# Substitutions in a minibinder against an SCP2 domain protein

The target is an SCP2 sterol-binding domain-containing protein from Actinomycetota.

Target sequence: MAVKFLSPEWLSEVTTALENHQGFQDAAREMELAIQFNVLDSPLGDTGYHLMITPQAITIALGIREDLDMTISQSYETAAAIMKGSLNVQSAFITGKIKVSGNLAKLMVHRNGIEQWLAAVSDIDVEY

Starting binder sequence: MSEEEEAVEFLIKILEEMIEYLEKILERLEKGEMTEEEIEELAEQAEGFEDFVKLVASYGEEVEDNEELRKLVKIAFKLIEKAKKKLQ

The two are predicted to dock like this:
Amino acid sequence: MAVKFLSPEWLSEVTTALENHQGFQDAAREMELAIQFNVLDSPLGDTGYHLMITPQAITIALGIREDLDMTISQSYETAAAIMKGSLNVQSAFITGKIKVSGNLAKLMVHRNGIEQWLAAVSDIDVEY
Amino acid sequence: MSEEEEAVEFLIKILEEMIEYLEKILERLEKGEMTEEEIEELAEQAEGFEDFVKLVASYGEEVEDNEELRKLVKIAFKLIEKAKKKLQ
Repeated sequence: MAVKFLSPEWLSEVTTALENHQGFQDAAREMELAIQFNVLDSPLGDTGYHLMITPQAITIALGIREDLDMTISQSYETAAAIMKGSLNVQSAFITGKIKVSGNLAKLMVHRNGIEQWLAAVSDIDVEY
Repeated sequence: MSEEEEAVEFLIKILEEMIEYLEKILERLEKGEMTEEEIEELAEQAEGFEDFVKLVASYGEEVEDNEELRKLVKIAFKLIEKAKKKLQ
């Protein structure tokens, strides 16, 4: 059964997907990165989630925090399209649909881990 | 190739594509071919692009110095400023 995007059920499915994705787990052993994903104009209003990765722990939680390494901001429509695979992340960025702020050096060092994160969550059955 | 060199190569590609996008948008803006909605979107995009290019500039200064990256950063800033002035 599909889980609603940005719901507690979606968060549970993402946690399971990350735990079971070998590529992400391998990348995470060498990561230390905390990212806030802001999602604007969702059915629930302006919302988001954050992903915190260290070699010891992988944590994902709903909500908005401003004290992390990076913030990535996008509309709900953009976030959904990226998750469905109908919009390429690089193209979204080039056309201004994704805004990035914070510690770019940490993001660049860990860019493969972020790609593995997207791959890991791509198979979740999500209702948008 | 080192992780830093790979990151610089990636950032160069992103800036090249952003510059091409900005050049096309500015050409449309100068010809009066943009709707009011598209112009409002460009104002928001320009702010985001400027923030990103500042991050790339800092990366080039603090992590991996690269002549091509520096040149693209300057070009991107000029295009962004040109867009912002036309939107005023």

All structures here are predicted, and every binding outcome is computed from them rather than measured.

## Variant 1: Thr51

Threonine in place of Asp51, in the binder's second helix, ranks far better than the starting design. Aspartate has no steady target contact, whereas threonine packs against the target's strand residues Lys99 and Val100 and hydrogen-bonds to the Val100 backbone. Combining a hydroxyl with a methyl group probably suits this strand. Although binder Phe49 loses contact with target Ile94, the variant becomes the parent sequence.

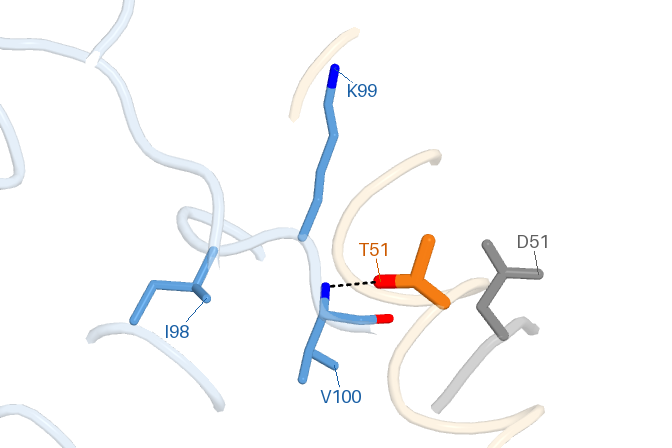
Threonine (orange) in place of Asp51 (gray), with target Ile98, Lys99 and Val100 (blue). In every panel, a dashed line is a polar contact in that particular model; a bond that most other predictions lack is treated as absent in the text.

## Variant 2: Gly11, His47, Tyr49 and Gln55

Glycine in place of Leu11, histidine in place of Glu47, tyrosine in place of Phe49 and glutamine in place of Leu55 together leave the rank about unchanged. Gly11 gives up most of leucine's packing on target Leu104 and Met108, and His47 loses a salt bridge to target Lys99. In a shifted pose, Tyr49 hydrogen-bonds to the target backbone at Ile94, and Gln55 at Gly102, Leu104 and Ala105. Gains may offset losses, and the parent stays.

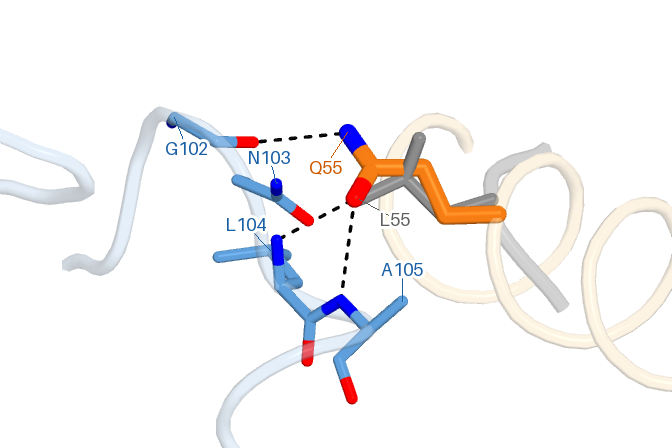
Glutamine in place of Leu55 near target Gly102 to Ala105, with the old binder superimposed on the new pose.

## Variant 3: Glu45

Glutamate in place of Gln45, in the second helix, is computed to be strongly unfavorable. Glutamine hydrogen-bonds to the backbone of target Thr95, while glutamate, which cannot donate such a bond, pairs with target Lys97. In this parent, the salt bridge appears to be a poor exchange.

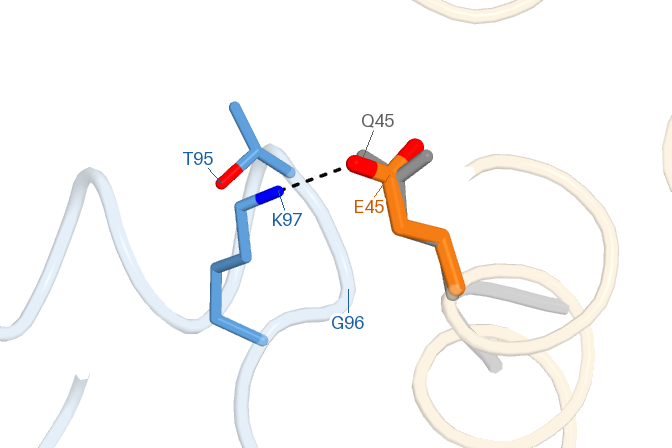
Glutamate in place of Gln45, with target Thr95, Gly96 and Lys97.

## Variant 4: Tyr10

Tyrosine in place of Phe10, in the first helix, is predicted to be tolerated, with no clear gain. The ring still packs on target Met108 and Arg111 but no longer on Gln90. The added hydroxyl seems to matter little, and Phe10 stays.

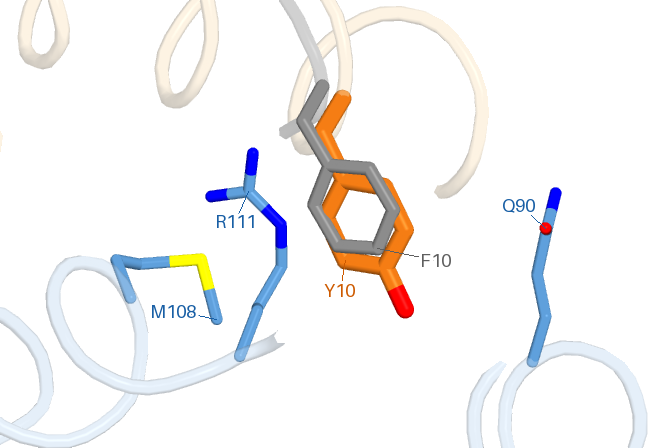
Tyrosine in place of Phe10, with target Gln90, Met108 and Arg111.

## Variant 5: Lys3 and Asn48

With lysine in place of Glu3 and asparagine in place of Gly48, predicted binding is much weaker. Both original residues only graze the target. Lys3 forms a salt bridge with target Glu30, and Asn48 packs on target Lys99 and hydrogen-bonds to the Ile98 backbone. However, binder Met18 loses target Ile94, and binder Tyr21 and Gln45 lose their contacts with target Thr95, which may outweigh the gains.

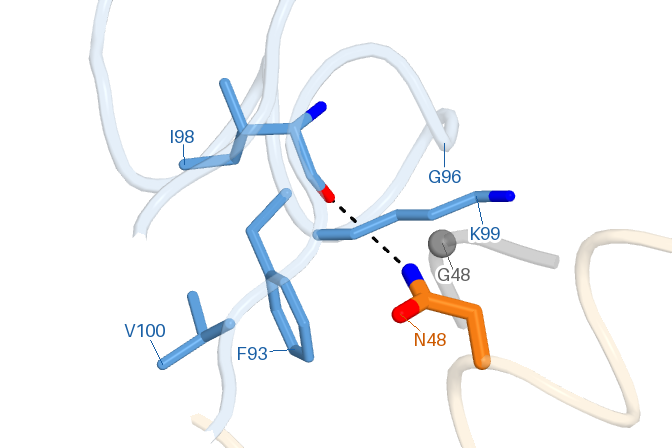
Asparagine in place of Gly48, with target Phe93, Gly96, Ile98, Lys99 and Val100.

## Variant 6: Asn48

Asparagine in place of Gly48, on its own, ranks far worse than the parent. It packs on target Lys99 without a hydrogen bond, while binder Leu11, Met18 and Tyr21 lose target Leu104, Ile94 and Thr95, respectively. Among these neighbors, a larger residue than glycine appears to disturb the fit.

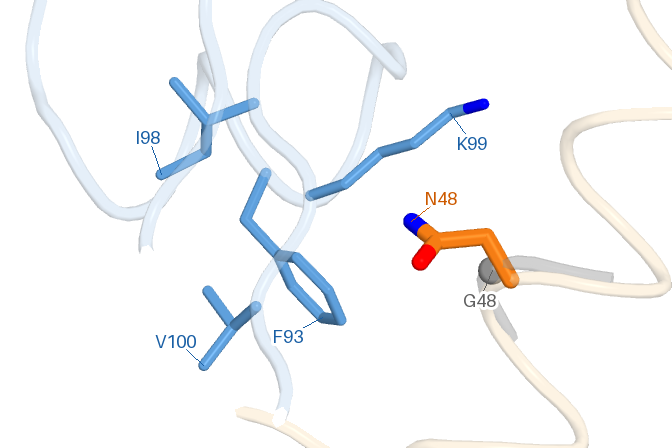
Asparagine in place of Gly48 near target Phe93, Ile98, Lys99 and Val100, with the old binder superimposed on the new pose.

## Variant 7: Tyr10 and Gly55

Tyrosine in place of Phe10 with glycine in place of Leu55 is predicted to be severely damaging. The complex cannot be modelled reliably. Because Tyr10 alone is neutral, suspicion falls on Gly55, which removes the side chain that covers target Val100, Ser101 and Leu104 and may also destabilize the second helix.

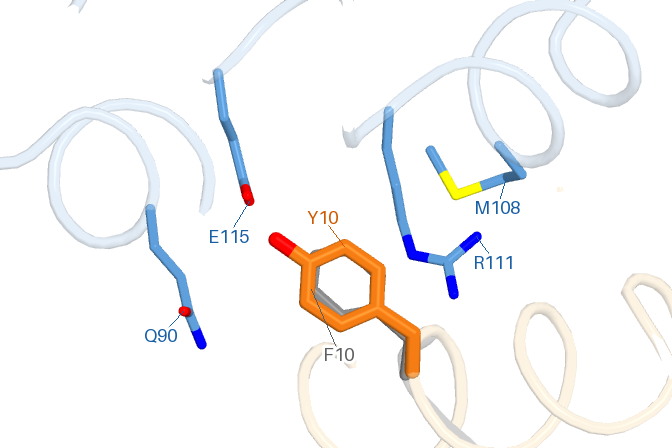
Tyrosine in place of Phe10, with target Gln90, Met108, Arg111 and Glu115.

## Variant 8: Asp17 and Leu45

Aspartate in place of Glu17 plus leucine in place of Gln45 is far inferior by the score. No dependable binding arrangement emerges. The shorter aspartate may not reach target Ile94, and leucine cannot reproduce glutamine's hydrogen bond to target Thr95, but the effects cannot be separated.

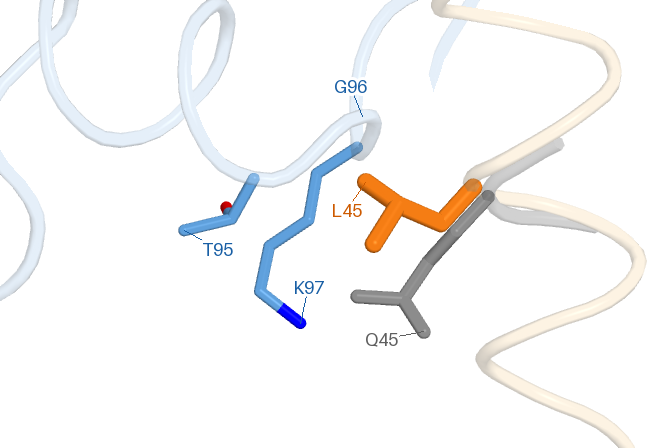
Leucine in place of Gln45 near target Thr95, Gly96 and Lys97, with the variant superimposed on the earlier pose.

## Variant 9: His21, Arg49, Ala56 and Lys68

Histidine in place of Tyr21, arginine in place of Phe49, alanine in place of Val56 and lysine in place of Glu68 rank about level with the parent, which is retained. His21 keeps contact with target Thr95 and adds Ile94, while positions 56 and 68 make little or no contact before or after. Arg49 gains a hydrogen bond to the target's Ile94 backbone, perhaps compensating for the one binder Gln45 loses to Thr95.

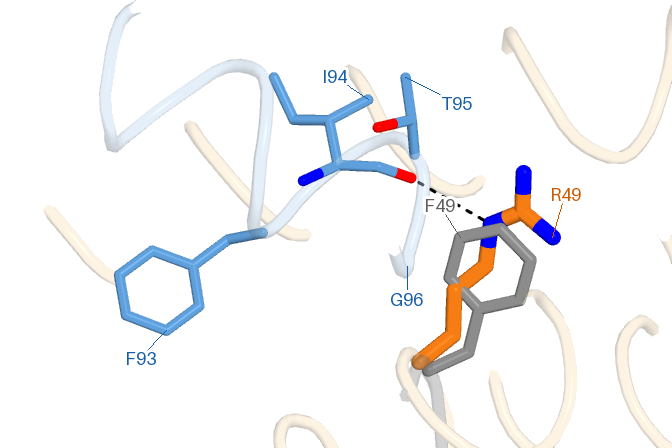
Arginine in place of Phe49, with target Phe93 to Gly96.

## Variant 10: Val7 and Asn51

Valine in place of Ala7 and asparagine in place of Thr51 make predicted binding much weaker. Val7 rests on target Met108 as alanine does. Asn51 preserves the hydrogen bond to target Val100 but loses threonine's packing on Lys99 and Val100. The bond alone may be insufficient, although valine could share the blame.

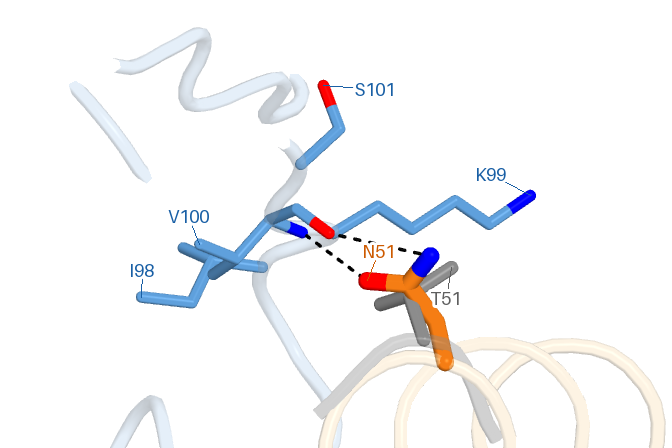
Asparagine in place of Thr51, with target Ile98 to Ser101.

## Variant 11: Asn48 and Gln49

Asparagine in place of Gly48 with glutamine in place of Phe49 is computed to be favorable, giving a new parent sequence. Asn48 now hydrogen-bonds to the backbone of target Gly96 and packs on Gly96, Ile98 and Lys99. Gln49 keeps phenylalanine's contacts with target Thr95 and Gly96 and bonds to the Ile94 backbone, while binder Gln45 loses its bond to Thr95. Since Asn48 alone is damaging, the slimmer, polar neighbor probably lets it settle against the loop. Gln49 is not tested alone.

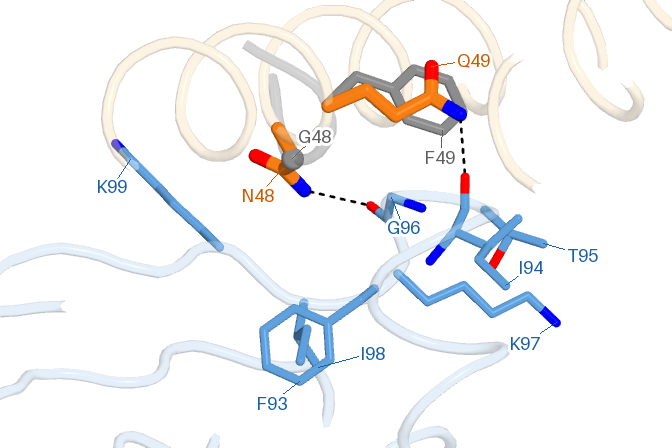
Asparagine in place of Gly48 and glutamine in place of Phe49, with target Phe93 to Lys99.

## Variant 12: Gln3, Val11, Asp17 and Ser18

Glutamine in place of Glu3, valine in place of Leu11, aspartate in place of Glu17 and serine in place of Met18 rank far worse. The prediction yields no trustworthy pose. In the parent, Leu11 packs on target Met108, and Glu17 and Met18 on target Ile94. Shortening them together plausibly weakens the first helix's hydrophobic contact.

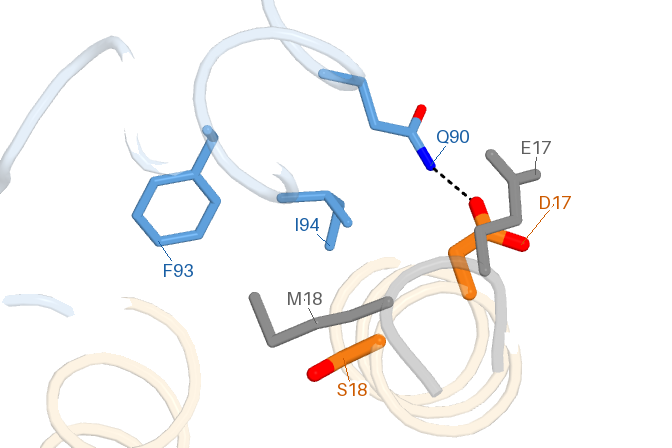
Aspartate in place of Glu17 and serine in place of Met18, with target Gln90, Phe93 and Ile94.

## Variant 13: Asn21

Asparagine in place of Tyr21 is predicted to be essentially neutral. Tyrosine packs on target Ile94 and Thr95, which asparagine only brushes, so this first-helix ring appears dispensable. The parent keeps Tyr21.

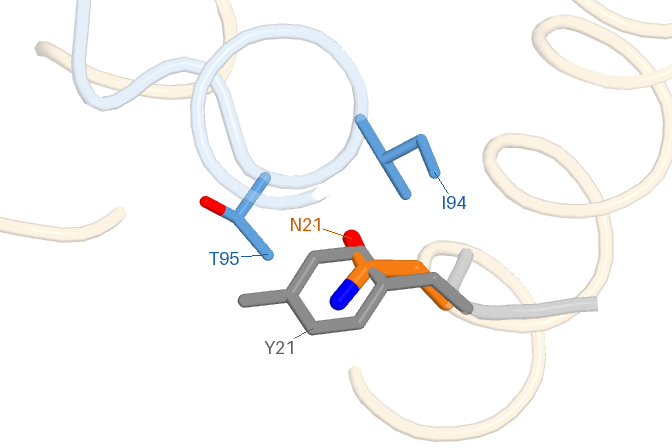
Asparagine in place of Tyr21, with target Ile94 and Thr95.

## Variant 14: Val6 and Asp7

Valine in place of Glu6 and aspartate in place of Ala7 are computed to be highly unfavorable. The salt bridge to target Arg111 passes from Glu6 to Asp7, and the pose shifts. Binder positions 7 and 11 stop packing on target Met108, and binder Asn48 loses its bond to target Gly96. Moving the charge into a nonpolar contact may pull the binder out of register.

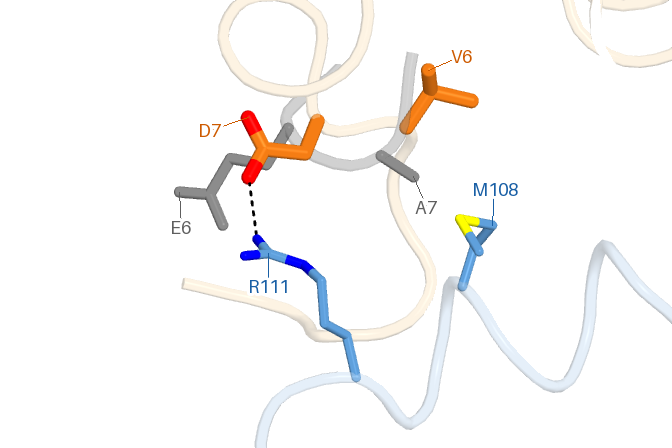
Valine in place of Glu6 and aspartate in place of Ala7, with target Met108 and Arg111.

## Variant 15: Tyr10, Gly17, Ser35 and Glu45

Tyrosine in place of Phe10, glycine in place of Glu17, serine in place of Thr35 and glutamate in place of Gln45 are together superior by the score, and this variant becomes the parent. Tyr10 extends its packing from target Met108 to Gln90 and Arg111. Gly17 largely releases target Ile94, and loop position 35 remains without steady contact. Glu45 and binder Glu41 both form salt bridges with target Lys97. Unlike in variant 3, Gln45 has no hydrogen bond to lose, which may make glutamate acceptable. No single substitution can be credited.

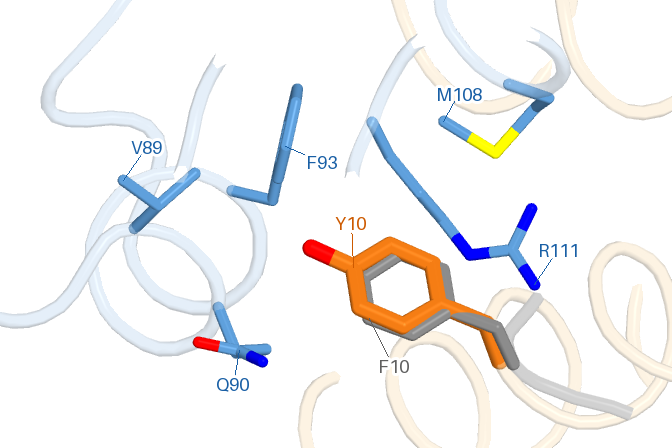
Tyrosine in place of Phe10, with target Val89, Gln90, Phe93, Met108 and Arg111.

## Variant 16: Met59

Methionine in place of Tyr59, in the second helix, ranks about the same and is not retained. It keeps contact with target Ala105 and adds Leu104. Binder Glu3 also approaches the like-charged target Glu30, but the contacts do not clearly explain the tie.

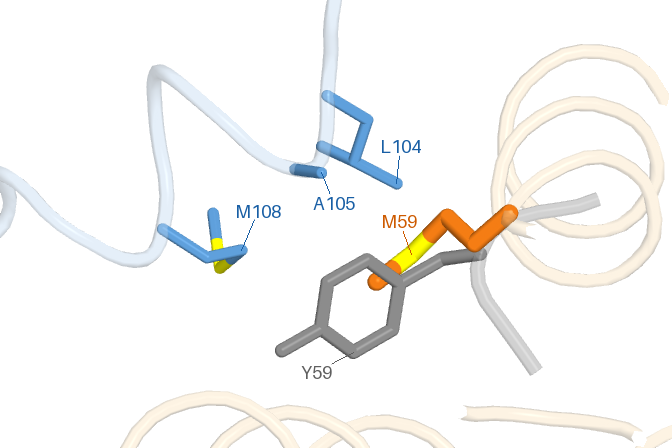
Methionine in place of Tyr59, with target Leu104, Ala105 and Met108.

## Variant 17: Asn11, Ala48, Leu49 and Leu52

Asparagine in place of Leu11, alanine in place of Asn48, leucine in place of Gln49 and leucine in place of Phe52 are predicted to be very damaging. The binder adopts a different pose. Asn11 leaves target Met108 for the Ile94 backbone, Ala48 and Leu49 move toward target Met108 and Ala105, and Leu52 adds target Leu104 and Met108 to its Phe93 contact. Removing the amides that bond to the target backbone may contribute.

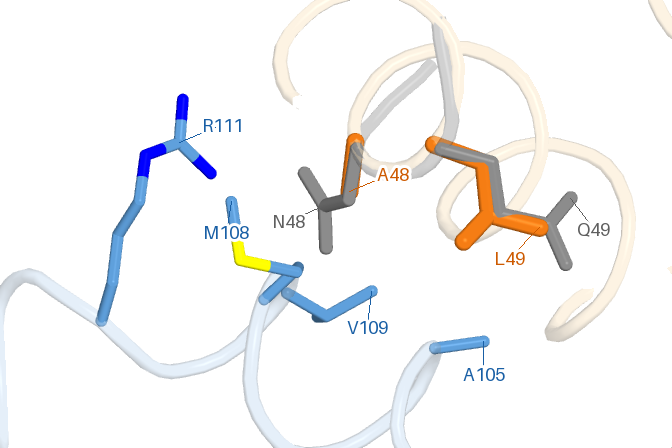
Alanine in place of Asn48 and leucine in place of Gln49 near target Ala105, Met108, Val109 and Arg111, with the old binder superimposed on the new pose.

## Final design and target preferences

Variant 15 is the best overall and ranks far better than the start, with a confidently predicted interface. It carries the substitutions of variants 1, 11 and 15.

Final binder sequence: MSEEEEAVEYLIKILEGMIEYLEKILERLEKGEMSEEEIEELAEEAENQETFVKLVASYGEEVEDNEELRKLVKIAFKLIEKAKKKLQ

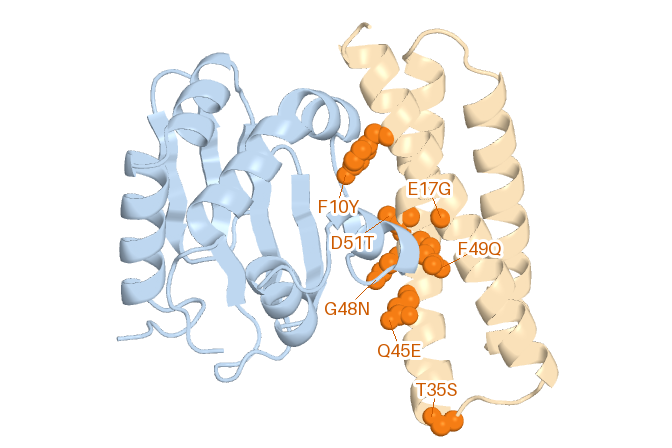
The final complex, with the target pale blue, the binder pale orange and substituted side chains as orange spheres.

The predictions favor nonpolar cover over the target's helical surface: binder Ala7, Leu11 and an aromatic residue at 10 on target Met108, Ile14 and Phe52 on Phe93, Met18 on Ile94, and Leu55 on Leu104. Along the target backbone, they favor the binder's Asn48 and Gln49 as a pair, bonding to Gly96 and Ile94. Threonine is preferred at binder position 51, although its strand contacts are not evident in the final model. Acidic binder residues complete the interface, with Glu6 facing target Arg111 and Glu41 and Glu45 facing Lys97. Binder positions 21 and 59 are more permissive.

The predictions disfavor Asn48 beside Phe49, and Glu45 where it displaces a backbone hydrogen bond. On evidence from combined substitutions, they also argue against glycine at 55, aspartate at 7 and shortening several first-helix contacts at once.